User: The target is a DUF4387 domain-containing protein from Bacillaceae: MKTLKDYAYMLRSKNAGPFNLTFDIIFHNQESYLKVVNSYIISQDKIAELYGCDPEQVQIYEYEKVSSIKISIPRRYPSGDIHDTDVFGAQQHVPLMNLEI

The starting design is an 81-residue minibinder: GPPKVKKLAIPVNGATLFIEVDEDDVLEAELVEGEGADENAESVRKLREIARKVRRGELDLLELKVEIMDAIDIAIEEANQ

Folding the sequences together gives this model.
Amino acid sequence: MKTLKDYAYMLRSKNAGPFNLTFDIIFHNQESYLKVVNSYIISQDKIAELYGCDPEQVQIYEYEKVSSIKISIPRRYPSGDIHDTDVFGAQQHVPLMNLEI
Amino acid sequence: GPPKVKKLAIPVNGATLFIEVDEDDVLEAELVEGEGADENAESVRKLREIARKVRRGELDLLELKVEIMDAIDIAIEEANQ
């Protein structure tokens, strides 16, 4: 069984302003990138399922020339809110990394 | 066999980073700032830094890809102000 982490050189999350969380997936090479892209598992519906958000608010950007994907979703709590347990957004990528391909 | 050098053109915020690679080796980078590029934009300054790092031999291909994704992050923040 392979998961997204097996194809990614780097998988990280960041805050994008106070209201959004982004994920970067930088693949090992073009082959890994295309295998994941052509599986169609990275979709608005799947990301919304993993993170509990509206699929219409999921943005997926494929940067083929750098074998990378960027995903943006709304944060549950704005960055700096008292309920925000990951102020920098750096810990949120774990559900994504374990996604089966 | 055919030449192994590949040329990539990465547009970010009105500027384009042109890169030459041989397999995983980054050989050259050149930033061309178009007329619409804001020379003071943080994303464009990041691209200049990336080009400088390539010329100094400081980045391999995977590190370069990470740096480019960082520049795209900055450009997205600039567009959302």
């Amino acid at each position: 069984m392979k998961t997204l982490k097996d194809y990614a050189y780097m998988l990280r999350s960041k805050n994008a302003g106070p209201f959004n969380l982004t994920f970067d997936i930088i693949f090992h090479n073009q082959e890994s990138y295309l295998k994941v892209v052509n599986s169609y598992i990275i979709s608005q519906d799947k990301i919304a399922e993993l993170y509990g958000c509206d699929p219409e608010q999921v943005q997926i950007y494929e940067y083929e020339k750098v074998s990378s994907i960027k995903i943006s979703i709304p944060r549950r709590y704005p960055s700096g809110d008292i309920h925000d347990t990951d102020v920098f957004g750096a810990q949120q990528h774990v559900p994504l990394m374990n996604l089966e391909i | 066999g055919p030449p192994k050098v590949k040329k990539l053109a990465i547009p970010v915020n009105g500027a384009t980073l042109f890169i030459e690679v041989d397999e995983d080796d980054v050989l050259e980078a050149e930033l061309v700032e178009g007329e619409g590029a804001d020379e003071n934009a943080e994303s464009v300054r990041k691209l200049r830094e990336i080009a400088r790092k390539v010329r100094r031999g400081e980045l391999d291909l995977l590190e370069l890809k990470v740096e480019i994704m960082d520049a795209i992050d900055i450009a997205i923040e600039e567009a959302n102000q």

How does it sit on the target?

Reply: All structures and binding changes here are computed, not measured. The binder lays helix 2 across the target's strands. Binder L62 and V66 meet the patch around target Y9, while binder M69 nestles among target I26, Y63, S68 and K70. Binder D70 forms salt bridges with target R12 and K14, and binder D73 with target K14 and K70. Alongside, A9 in binder strand 1 makes a backbone hydrogen bond to target K65.

Each round alters the incumbent, the best design so far, and only improvements carry forward.

User: Is the K6E, L61F variant going to bind worse?

Reply: No, it is predicted to bind better and becomes the incumbent. Binder position 6, in strand 1, has no stable contact either way. In helix 2, F61 grazes target K65, where leucine made no lasting contact. Binder K65 trades its hydrogen bond to target S67 for packing against target I26. Neither substitution can be credited alone.

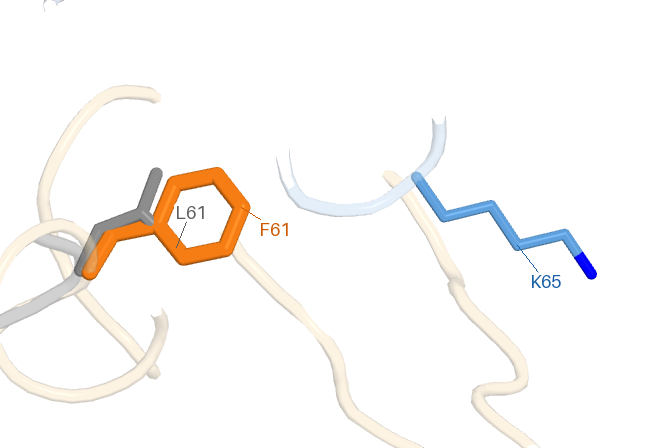
L61F beside target K65, with the old side chain gray, the new one orange and target residues blue. Only one of the repeated predictions is pictured each time, with dashes for its possible hydrogen bonds; the discussion ignores those that don't recur across predictions.

User: Classify V66W with D73Y as affinity-enhancing, affinity-reducing or neutral.

Reply: Strongly affinity-reducing, by prediction. Binder V66 fits against target Y9, M10 and I26, and binder D73 pairs with target lysines. The variant cannot be placed reliably, so crowding and lost charge pairing are only possible explanations.

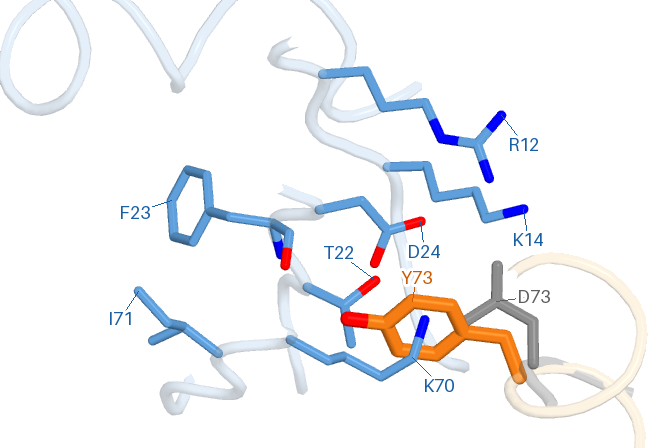
D73Y laid onto the earlier pose, near target K14, D24 and K70.

User: With F61I and D70E, does the binder become less sticky?

Reply: Yes, it is modelled as much less sticky. Binder I61 loses the light touch on target K65, and binder K65 leaves target I26. Binder E70 bridges to target R12 but no longer K14, suggesting that reach matters as well as charge.

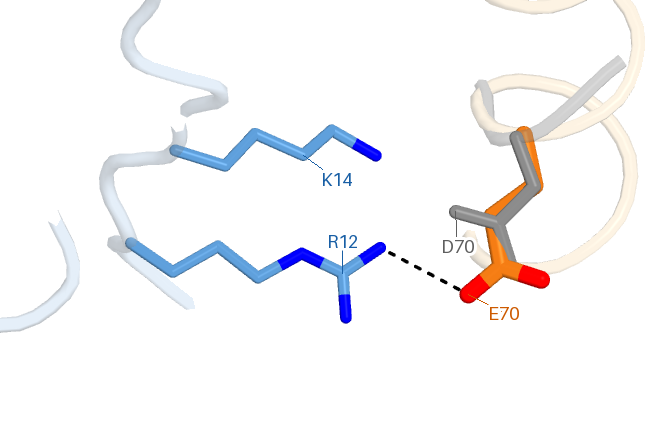
D70E with target R12 and K14.

User: Would one anticipate L8N with F61Y binding less well than the incumbent?

Reply: Yes, far weaker binding is expected. Both positions still skim target K65. Binder K65 gains a hydrogen bond to the target F27 backbone, while binder V66 loses target Y9. These small shifts do not readily explain the drop.

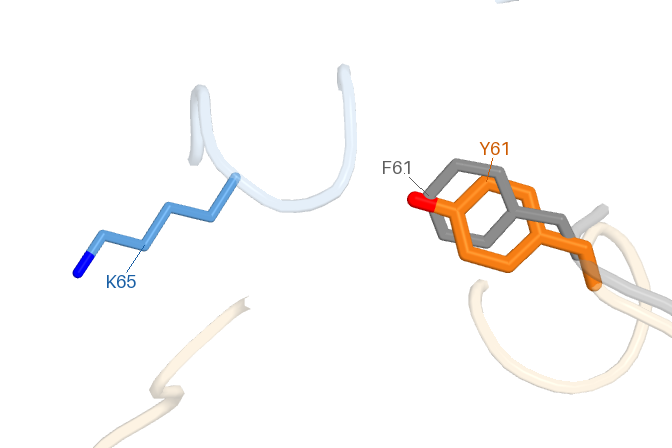
F61Y beside target K65.

User: Does L62N weaken binding?

Reply: No, it strengthens predicted binding and is kept. Binder L62 touches target Y9 and H28, whereas asparagine keeps only Y9, and binder K65 gains a hydrogen bond to the target F27 backbone. A compact polar residue may suit this edge better.

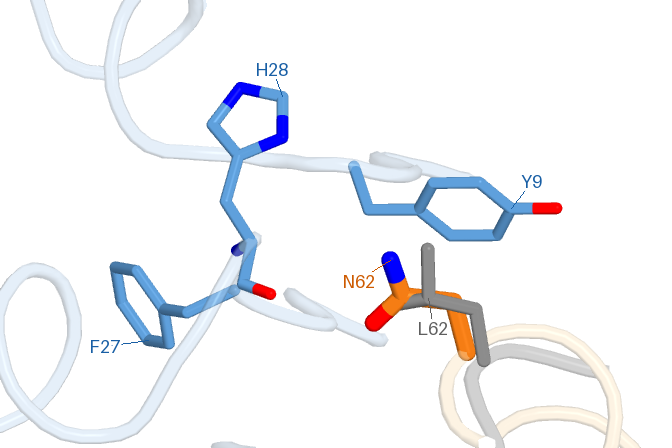
L62N among target Y9, F27 and H28.

User: Is the D70G, I72E variant going to bind worse?

Reply: Yes, far worse in the prediction. Glycine gives up the salt bridges to target R12 and K14 and may loosen helix 2. Binder E72 rests on target Y63, as isoleucine does. Binder A9 also loses its hydrogen bond, and binder V66 its contact with target Y9.

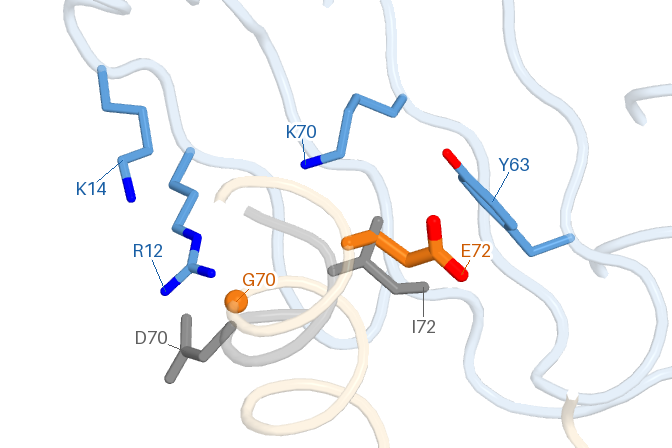
I72E and D70G with target R12, K14, Y63 and K70.

User: How would you classify D22E with I76E?

Reply: As reducing predicted affinity. Position 22, in binder strand 2, stays off the target. Binder position 76 still lies against target K70, but glutamate forms no salt bridge, so nonpolar packing along the lysine may serve better.

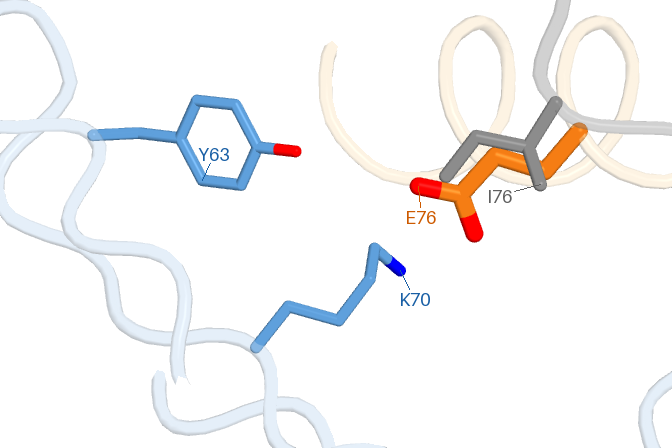
I76E near target Y63 and K70.

User: Do A9P and N62F make the binder less sticky?

Reply: Yes, much less, as computed. Proline, which has no backbone NH, loses the hydrogen bond to target K65. Binder F62 adds target H28 to its Y9 contact, but binder K65 loses target F27, and binder I10 and V66 shed some packing. Either substitution could be responsible.

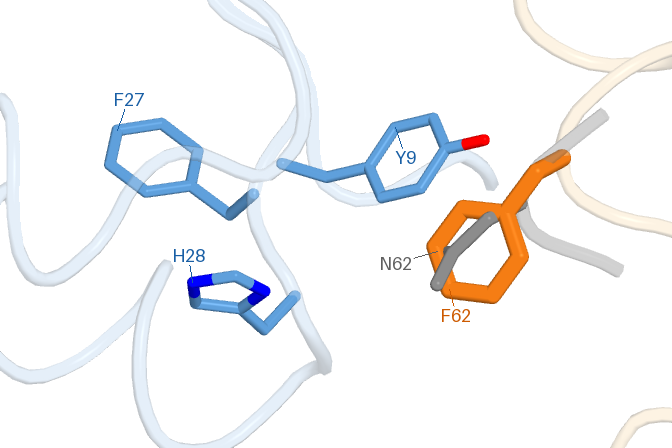
N62F among target Y9, F27 and H28.

User: Should one expect weaker binding from F61W with V66Y?

Reply: Yes, a large loss is predicted. Binder W61 brushes target V66 as well as K65. Binder Y66 keeps target M10 and I26 but exchanges Y9 for packing and a hydrogen bond with R12. The ring may be too bulky for the patch valine fills.

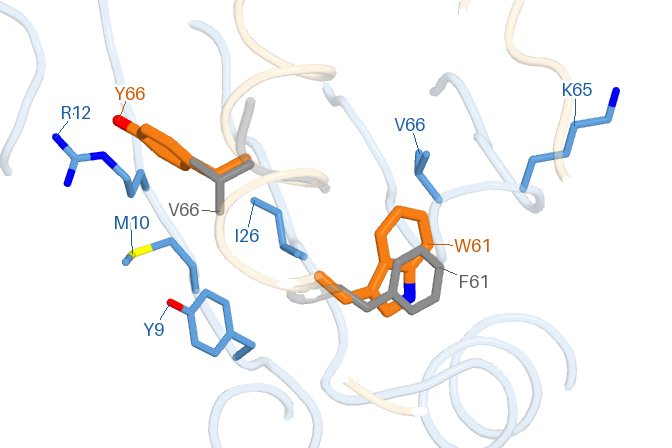
V66Y and F61W with target Y9, M10, R12, I26, K65 and V66.

User: Does A51V with I68V weaken binding?

Reply: No, modelled binding strengthens, and both join the incumbent. Position 51, in binder helix 1, has no stable target contact before or after, and binder V68 meets target V66 just as isoleucine did. The contacts leave the gain unexplained.

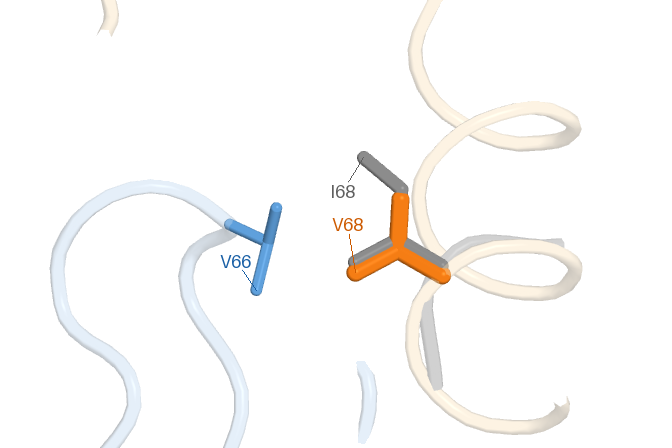
I68V against target V66.

User: Will I10W with I72R bind worse?

Reply: Yes, it is predicted to be far worse. Binder I10 leans on target V66, and binder I72 on target Y63 and K70. The variant has no dependable placement; tryptophan might crowd the target loop, and arginine might repel the lysine.

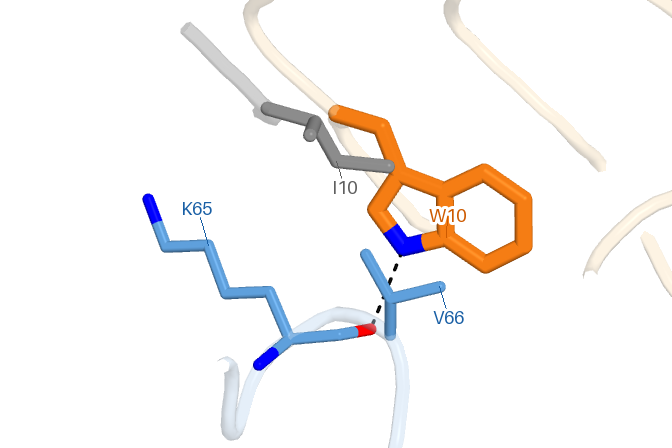
I10W near target K65 and V66.

User: Is K65Q affinity-enhancing, affinity-reducing or neutral?

Reply: Affinity-reducing, as modelled. Glutamine keeps the packing on target I26 and V66 and the bond to F27, and adds hydrogen bonds to the target backbone at V66 and S67. Binder M69 loses target D24, but the contacts offer no clear cause. More hydrogen bonds need not mean a better design.

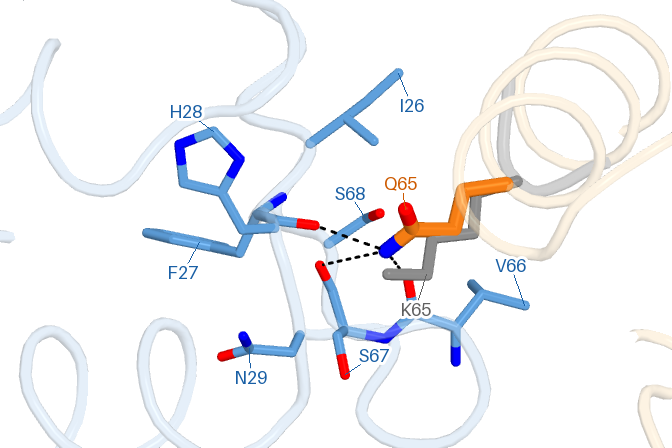
K65Q with target I26, F27, V66 and S67.

User: With L8N and M69R, is the binder less sticky?

Reply: Yes, it is expected to be much less sticky. Binder L8 only grazes target K65, but binder M69 sits centrally among target D24, I26, Y63, S68 and K70. Arginine may tolerate that enclosure poorly, though the variant's placement is uncertain.

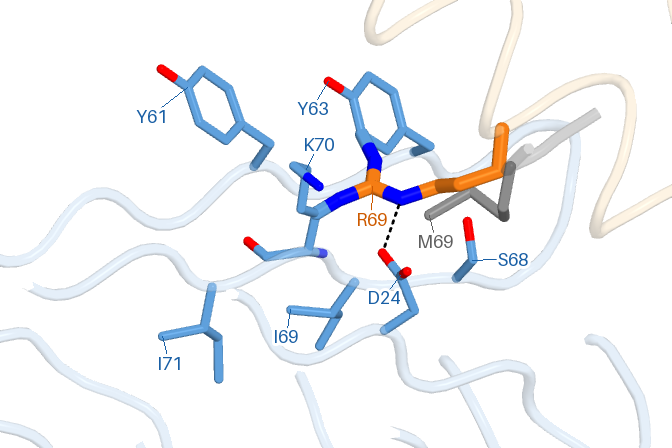
M69R among target D24, Y63, S68 and K70.

User: Would E39P with D60N be expected to bind less well?

Reply: No, comparable binding is predicted, and the incumbent stays. Both positions lie in binder loops, without lasting target contact in either form.

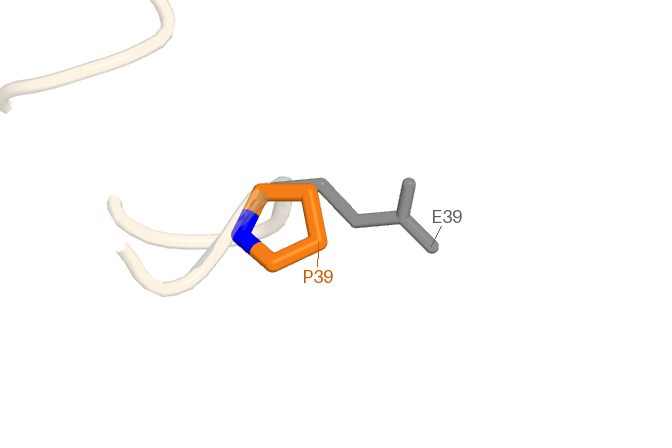
E39P, with no target residue near enough to draw.

User: Do E63L and D70F weaken binding?

Reply: Yes, computed binding falls. Binder position 63 skims target Y9 either way. Binder F70 lies against target R12 but forfeits the salt bridges to R12 and K14, a plausible cost.

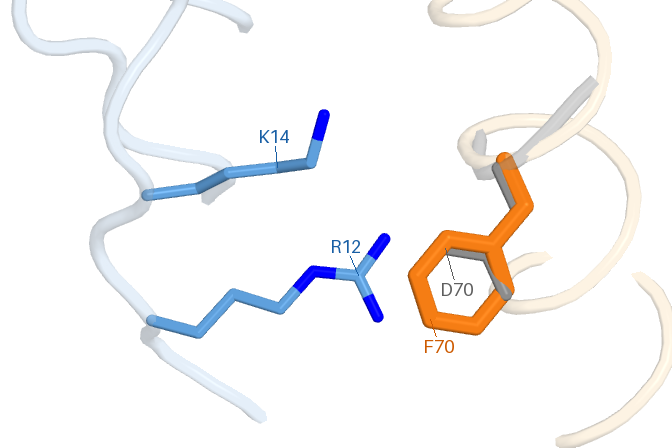
D70F with target R12 and K14.

User: Is the I10M, N62M variant going to bind worse?

Reply: Yes, far worse, by prediction. Binder M10 loses target V66, while binder M62 reaches target H28 as well as Y9. Binder A9 loses its hydrogen bond and binder V66 leaves target Y9, echoing the A9P, N62F round and suggesting a shifted fit.

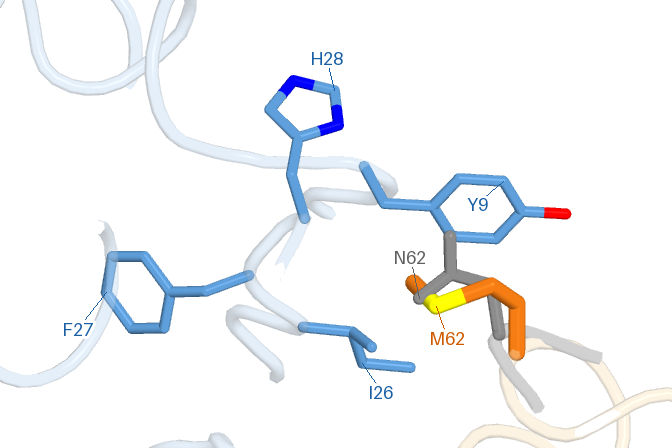
N62M among target Y9, I26, F27 and H28.

User: Classify F61Q with V68K.

Reply: It sharply reduces predicted affinity. Binder F61 brushes target K65, and binder V68 makes a nonpolar contact with target V66. A charge may be unwelcome there, but the variant yields no trustworthy arrangement to confirm it.

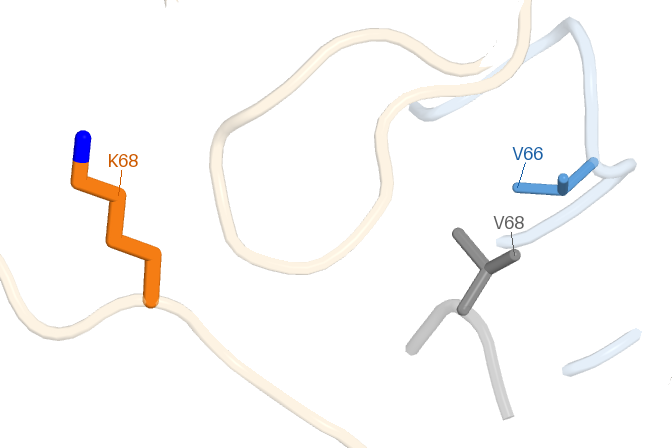
V68K laid onto the earlier pose, beside target V66.

User: Which design is best overall?

Reply: The one carrying K6E, A51V, L61F, L62N and I68V, which has a confidently modelled interface and far better predicted binding than the start: GPPKVEKLAIPVNGATLFIEVDEDDVLEAELVEGEGADENAESVRKLREIVRKVRRGELDFNELKVEVMDAIDIAIEEANQ

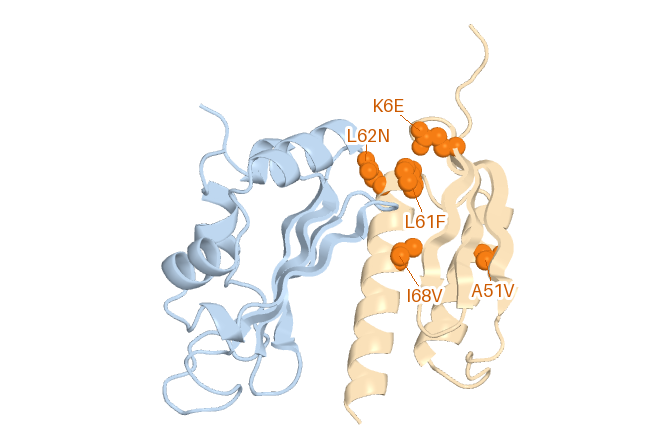
The final complex, with the target pale blue, the binder pale orange and side chains changed from the start as orange spheres.

User: What does this target want from a binder?

Reply: The predictions favor a helix with moderately sized nonpolar side chains: binder V66 on target Y9, M10 and I26, binder M69 at the center, binder V68 on target V66, and binder I72 and I76 along target K70. Beside these, they favor aspartates at binder 70 and 73, facing target R12, K14 and K70.

Single substitutions support asparagine over leucine at binder 62 and lysine over glutamine at binder 65. Other preferences come from paired changes and are less certain, including keeping binder F61, I10 and the A9 backbone bond next to the target loop at K65 and V66.

On the binder, the predictions argue against large aromatics at 10 or 66, proline at 9, long or bulky nonpolar residues at 62, charges at 68, 69, 72 or 76, and replacing either aspartate, even with glutamate at 70.